Shaping a Minibinder Against a Bacterial Host Attachment Protein

The target, a bacterial host attachment protein: MKKEVGLWIDHRKAVIVTIENEVEEIQEIKSNMEKRVRYSSGSRSNSINSSQGSTAEDMRDRKFDNQLGQFYKEIISLIRDADSIWIFGPGEAKGEILNSLKNENLAGLVVGVETVDKMTDRQISAKIRDHYLS

The starting 91-residue minibinder: SEEEREAFRNNPKFRHVRWNLNRVKRFAGENDPELVELADELIAADTKAEAREVGERLLAAFRERKKGASGKAREKIQDFIAIIELYLANL

Folding the sequences together gives this model.
Amino acid sequence: MKKEVGLWIDHRKAVIVTIENEVEEIQEIKSNMEKRVRYSSGSRSNSINSSQGSTAEDMRDRKFDNQLGQFYKEIISLIRDADSIWIFGPGEAKGEILNSLKNENLAGLVVGVETVDKMTDRQISAKIRDHYLS
Amino acid sequence: SEEEREAFRNNPKFRHVRWNLNRVKRFAGENDPELVELADELIAADTKAEAREVGERLLAAFRERKKGASGKAREKIQDFIAIIELYLANL
């Protein structure tokens, strides 16, 4: 039977709603972006006397990109066997994970991309059920 | 053939296209009848060739609108561009 996925995503978390044989599953995956941002700010303060400011910033940028990359890879591993994927969210993360899906030749599974505001898990589930079950 | 046209219209891979194009029409509303017309033409397409031709025109139209857009409207236009690009790539 069909496995249909709705993905709400921003840079802080993803909510994955899977509908298979009319059974709904909800999964939340959190990014480490808040921890990374606070660590980088404190690290920047602690490295004021460092002549390697650009080096520290380069390492922070690479770690930030690796954390987002790992976040997206984890999400993709959970949804790659879907028959259709609908992506929505309030910002740039939905486009970024779409690019990651393109790089893995999975973009053909994407049936929709939609800008929405922040939503509760219940609102996300209702939206996805309306799309797939109506 | 009518059989091929019906198969194209009912292909599960493309069935979400109509839903997305109705979103385009709601986004365009009364202020952008060209987008509404292009969305209607793509909804009516019965072959891959028709869908590609209209889809490329719709994509170009959205790319033009993106140049003048900001804020949430620009994000929605970018979403539509992404979906139209995916649809065209998967024809």

The binder's second and fifth helices meet the target around its Gly112–Thr115 strand, among hydrophobic and charged side chains. All structures and binding outcomes here are computed, not measured. Each variant changes the parent, the best binder so far; the contact partners named are always target residues.

Problem. Binder Lys72 and Glu75 lie against target Thr115, and Lys72 pairs with Asp117. What does p.Lys72Arg/p.Glu75Gln do?

Solution. It is predicted to stabilize the complex and becomes the parent. Those contacts persist, and Gln75 adds a hydrogen bond to the Pro90 backbone, plausibly because an amide can donate where a carboxylate cannot. Either change may contribute.

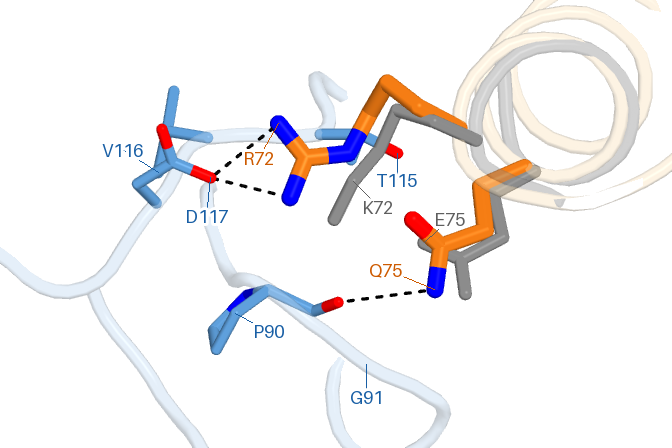
p.Lys72Arg/p.Glu75Gln, with old side chains gray, new ones orange, and target residues, including Pro90, Thr115 and Asp117, blue. Only one of the repeated predictions is pictured each time, with dashes for its possible hydrogen bonds; only those that persist from model to model count as bonds in the text.

Problem. Binder Arg72 pairs with Asp117, while Asp79 pairs with Lys94 and hydrogen-bonds to Thr115. How does p.Arg72Gln/p.Asp79Asn fare?

Solution. It greatly underperforms in silico. No reliable binding pose emerges, perhaps because neutral amides cannot form the salt bridges.

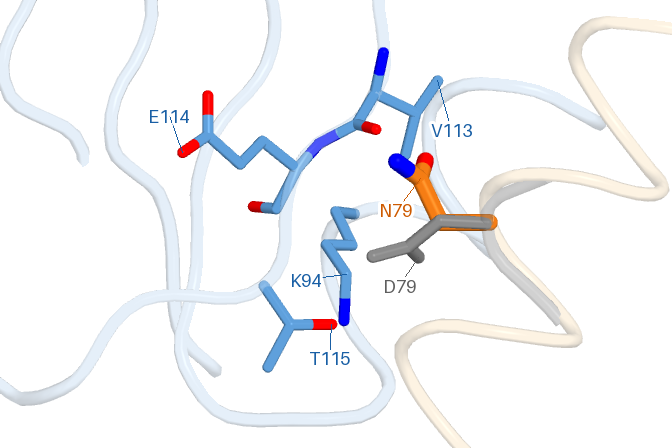
p.Asp79Asn overlaid on the parent's pose, near target Lys94 and Thr115.

Problem. Binder Arg23 touches Trp86 and Glu114 and hydrogen-bonds to the Val113 backbone; Arg72 pairs with Asp117. What follows from p.Arg23Leu/p.Arg72Lys?

Solution. The pair is computed to be unfavorable. Lys72 keeps the salt bridge, and binder Ile83 shifts its contacts from Val113 to Val110 and Val111. Leu23 touches only Glu114, and its inability to hydrogen-bond is a likely cost.

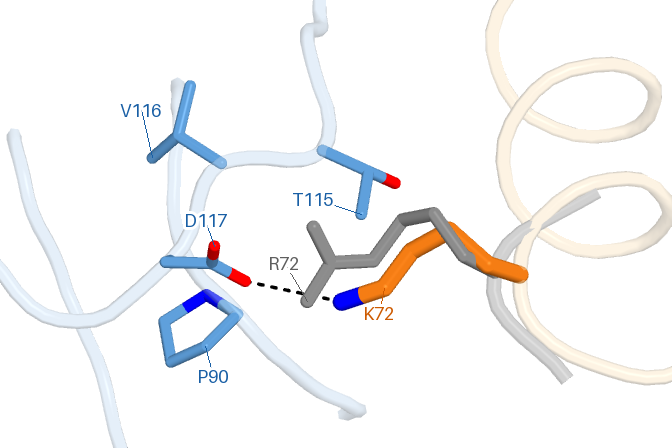
p.Arg72Lys near target Thr115 and Asp117.

Problem. Binder Trp19 rests against Trp86 and His131, while Arg23 reaches the Val113 backbone. What about p.Trp19Gln/p.Arg23Gln?

Solution. This variant is predicted to destabilize the complex. Gln19 hydrogen-bonds to His131, but Gln23 only grazes Glu114. Lost aromatic packing or the lost backbone bond could be responsible.

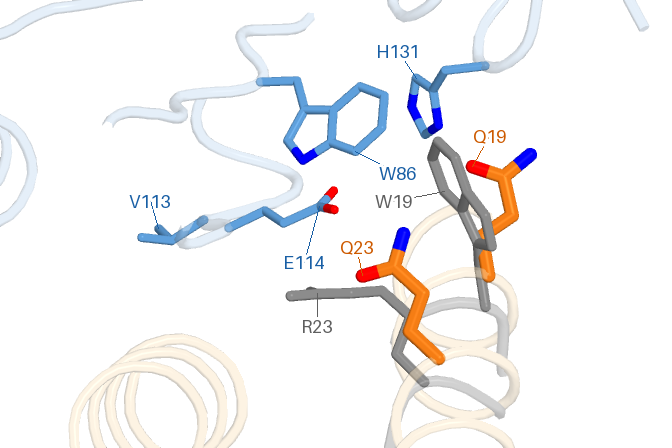
p.Trp19Gln/p.Arg23Gln near target Trp86, Val113, Glu114 and His131.

Problem. Binder Leu86 contacts Val110, and Arg23 bonds to the target strand. What happens with p.Arg23Tyr/p.Leu86Thr?

Solution. The computed effect is strongly unfavorable. The binder cannot be placed with confidence; tyrosine may miss arginine's backbone bond, while threonine offers less hydrophobic surface.

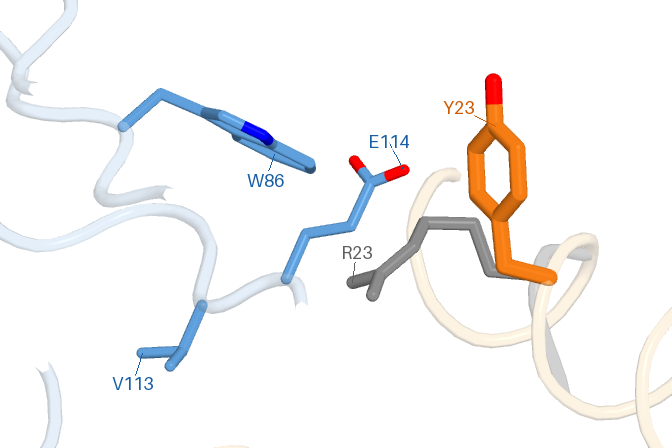
p.Arg23Tyr overlaid on the parent's pose, near target Trp86, Val113 and Glu114.

Problem. Suppose only binder Leu86, against Val110, changes. How does p.Leu86Ile compare?

Solution. It outperforms the parent in silico and replaces it. Ile86 touches Leu98 as well as Val110, suggesting that its branching fits this hydrophobic patch better.

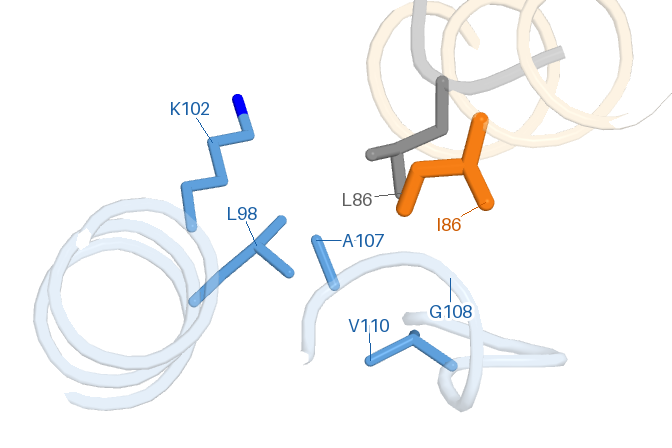
p.Leu86Ile near target Leu98 and Val110.

Problem. Binder Asn20 and Asn90 hydrogen-bond to the backbones of Val111 and Gly108, respectively. What does p.Asn20Ala/p.Asn90Lys bring?

Solution. It underperforms in silico. Lys90 still bonds to Gly108 and also rests against it, but Ala20 has no lasting contact, so the missing Val111 bond is the likelier cause.

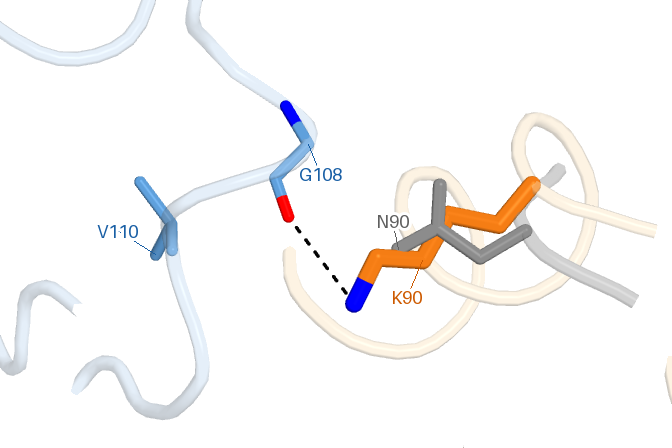
p.Asn90Lys near target Gly108 and Val110.

Problem. On the binder's fifth helix, Gln75 touches Thr115, Asp79 pairs with Lys94, Glu85 grazes Lys102, and Asn90 bonds to Gly108. What of p.Gln75Lys/p.Asp79Ser/p.Glu85Ser/p.Asn90Gly?

Solution. These changes are predicted to destabilize the complex greatly, leaving its arrangement uncertain. Removing acids near target lysines may hurt, and glycine may loosen the helix.

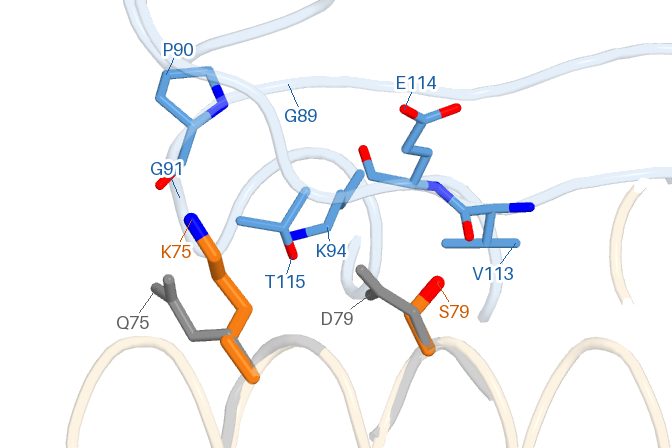
p.Gln75Lys/p.Asp79Ser overlaid on the parent's pose, near target Pro90, Lys94 and Thr115.

Problem. Binder Lys76 brushes Thr115, and Asn90 bonds to the Gly108 backbone. Where does p.Lys76His/p.Asn90Tyr lead?

Solution. The pair is computed to be favorable and is carried forward. His76 still only brushes Thr115, Tyr90 lies against Ala107 and Gly108, and binder Arg15 gains a hydrogen bond to the His131 backbone. A broad ring covering small residues may outweigh asparagine's bond, though neither change is tested alone.

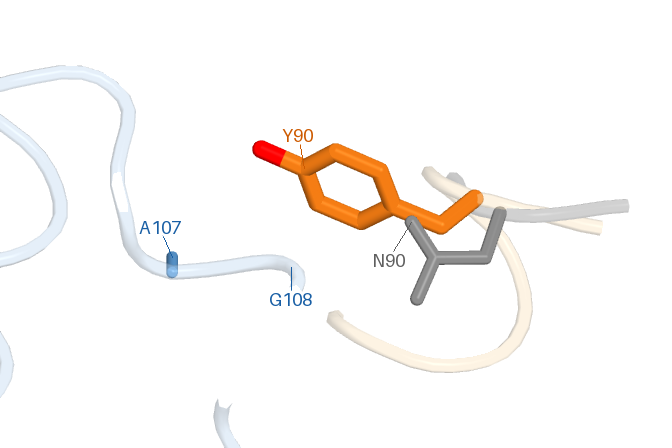
p.Asn90Tyr near target Ala107 and Gly108.

Problem. Binder His16 touches Val111 and Tyr132 and hydrogen-bonds to His131. What is the effect of p.His16Met?

Solution. It is predicted to destabilize the complex. Met16 touches Val111 and His131, but the Tyr132 contact disappears, as do the bonds from binder positions 16 and 15 to His131. This spot apparently suits a ring that also hydrogen-bonds.

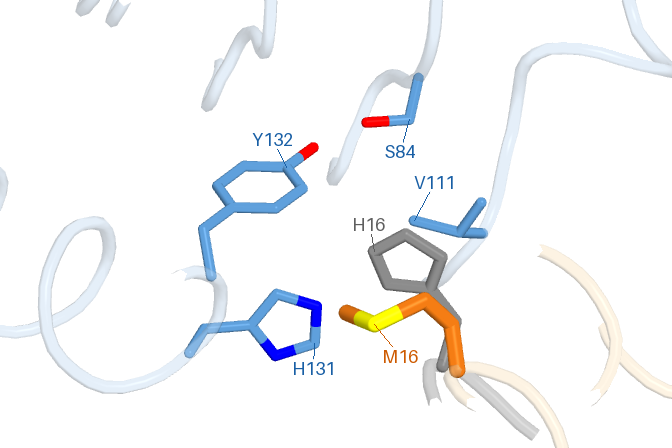
p.His16Met near target Val111, His131 and Tyr132.

Problem. Binder Arg15 and Arg23 form salt bridges with Glu4 and Glu114, respectively, and both bond to target backbone. Arg15 also sits near positively charged Lys2. How does p.Arg15Ile/p.Arg23Ser do?

Solution. In silico, it underperforms by a wide margin. Neither replacement holds a contact, probably because both lack arginine's reach and charge.

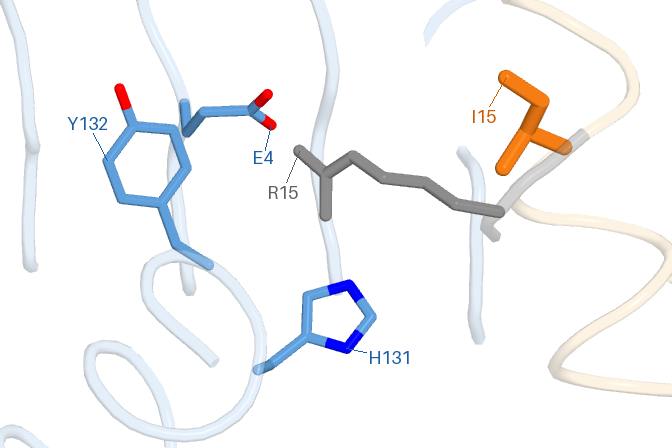
p.Arg15Ile near target Glu4, His131 and Tyr132.

Problem. Binder Trp19 meets Trp86 and His131, Gln75 meets Thr115, and Arg72 and Asp79 pair with Asp117 and Lys94. What results from p.Trp19Leu/p.Arg72Gln/p.Gln75His/p.Asp79Lys?

Solution. The set is computed to be highly unfavorable, with no dependable pose. Repulsion between binder Lys79 and target Lys94 is one possible cause among several.

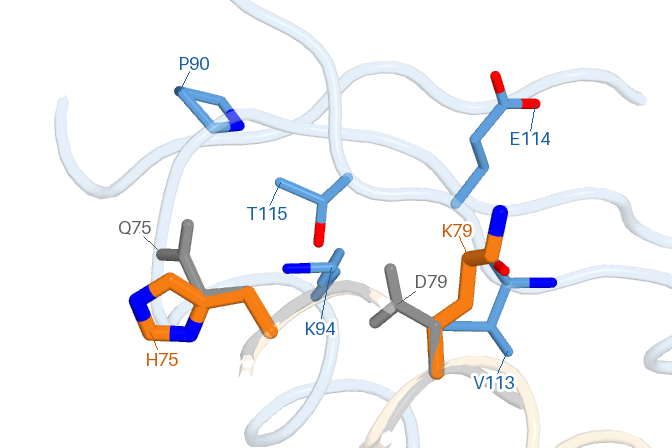
p.Gln75His/p.Asp79Lys overlaid on the parent's pose, near target Lys94 and Thr115.

Problem. Binder Ala69 has no lasting contact, Ala82 grazes Leu98, Ile83 covers Val110 through Gly112, and Tyr90 covers Ala107 and Gly108. What about p.Ala69Lys/p.Ala82Ile/p.Ile83Met/p.Tyr90Asn?

Solution. A large destabilization is predicted. Lys69 stays unengaged, Ile82, Met83 and Asn90 only skim the target, and binder Arg15 and Arg23 lose their backbone bonds. Poorer packing at 83 and 90 may unsettle both helices.

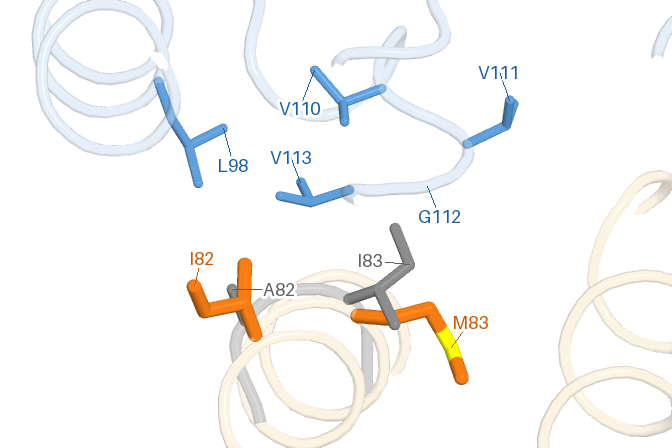
p.Ala82Ile/p.Ile83Met near target Leu98, Val111 and Val113.

Problem. Binder Asp46 occupies a loop with no persistent target contact. What does p.Asp46Glu do?

Solution. It is computed to be about neutral, and the parent stays. Glu46 keeps the charge and likewise finds no partner, which probably explains the tie.

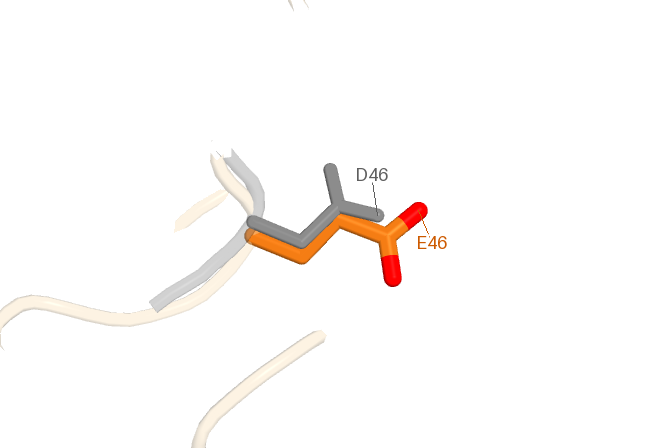
p.Asp46Glu, with no target residue near enough to draw.

Problem. Binder Trp19 still rests on Trp86 and His131. How does p.Trp19Gln fare alone?

Solution. It roughly matches the parent in silico and is not adopted. Gln19 touches His131 and hydrogen-bonds to its backbone, apparently compensating for the ring. This hints that position 23 caused the earlier loss with p.Trp19Gln/p.Arg23Gln, although that parent differed.

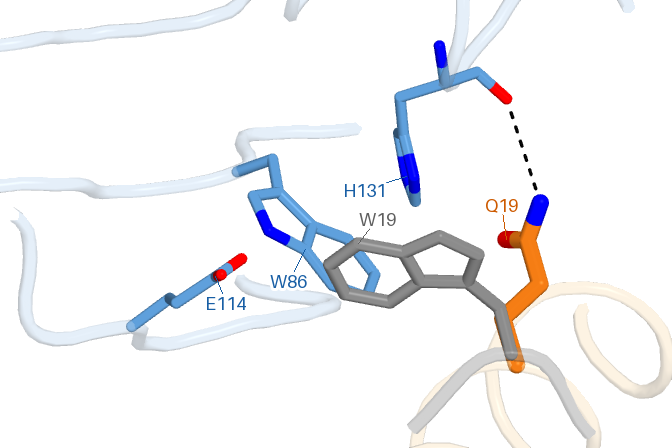
p.Trp19Gln near target Trp86 and His131.

Problem. Binder Arg23 engages Val113 and Glu114, whereas Glu53 has no regular partner. What comes of p.Arg23Met/p.Glu53Arg?

Solution. The computed result is unfavorable. Neither new residue holds a contact. Methionine is long but nonpolar, so the lost hydrogen bond and salt bridge probably matter.

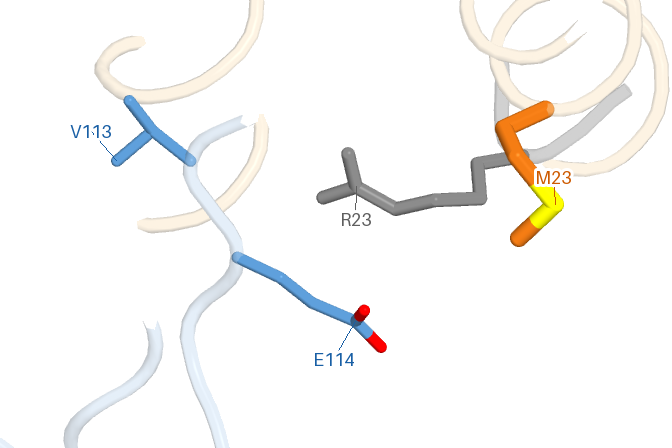
p.Arg23Met near target Val113 and Glu114.

Problem. Binder Asn20 bonds to Val111, Arg72 and Asp79 pair with Asp117 and Lys94, and Ala82 grazes Leu98. How does p.Asn20Ala/p.Arg72Pro/p.Asp79Arg/p.Ala82Leu compare?

Solution. It underperforms severely in silico, and no trustworthy pose is found. Proline may distort the helix, and Arg79 may repel target Lys94, but the effects cannot be separated.

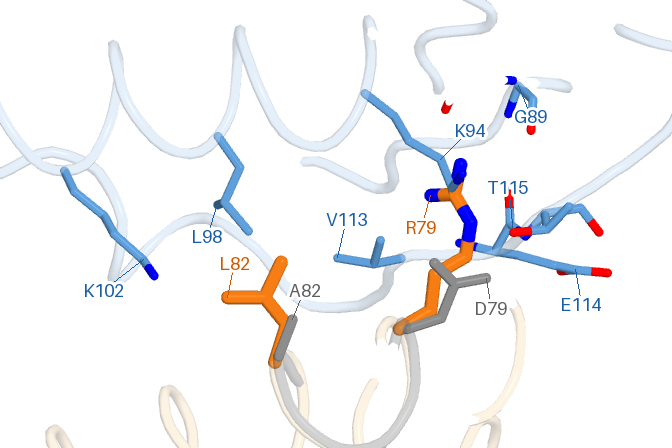
p.Asp79Arg/p.Ala82Leu overlaid on the parent's pose, near target Lys94, Leu98 and Thr115.

Problem. Binder Asn11, Glu56 and Gln78 lack lasting target contacts, while Trp19 meets Trp86 and His131. What happens with p.Asn11Arg/p.Trp19Gln/p.Glu56Arg/p.Gln78Arg?

Solution. The variant is predicted to stabilize the complex and becomes the parent. Gln19 hydrogen-bonds to His131, Arg11 and Arg56 remain unengaged, and Arg78 forms a salt bridge with target Glu92. Since p.Trp19Gln alone is about neutral, that bridge is the likeliest contributor, though it is not isolated.

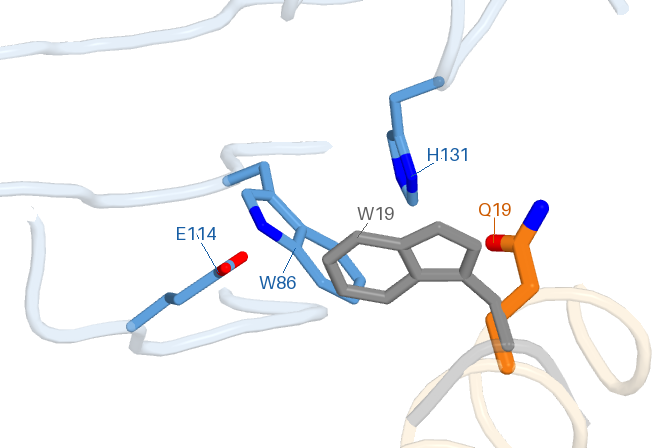
p.Trp19Gln near target Trp86, Glu114 and His131.

This last variant is the best overall and far outperforms the starting design in silico. It carries p.Asn11Arg/p.Trp19Gln/p.Glu56Arg/p.Lys72Arg/p.Glu75Gln/p.Lys76His/p.Gln78Arg/p.Leu86Ile/p.Asn90Tyr.

Its sequence: SEEEREAFRNRPKFRHVRQNLNRVKRFAGENDPELVELADELIAADTKAEAREVGRRLLAAFRERKKGASGRARQHIRDFIAIIEIYLAYL

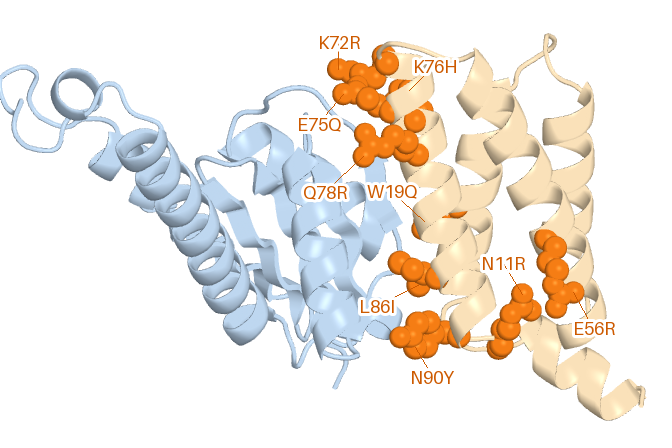
The final complex, with the target pale blue, the binder pale orange, and side chains that differ from the start as orange spheres.

What, then, does this target want? On the binder's second helix, the predictions favor polar side chains with specific partners: Arg15 against target Glu4, His16 against His131, Asn20 at the Val111 backbone, and Arg23 at Glu114 and the Val113 backbone. Position 19 accepts tryptophan or glutamine.

On the fifth helix, they favor complementary charges, with binder Arg72, Arg78 and Asp79 facing target Asp117, Glu92 and Lys94. Farther along, they favor close packing: binder Ile83 and Ile86 on the hydrophobic patch around target Val110, and Tyr90 over Ala107 and Gly108.

The predictions disfavor methionine at binder position 16 and, on evidence from combined changes, replacing Arg23, removing the Asn20 amide, neutralizing or reversing Asp79, and thinning the packing at 83 and 90.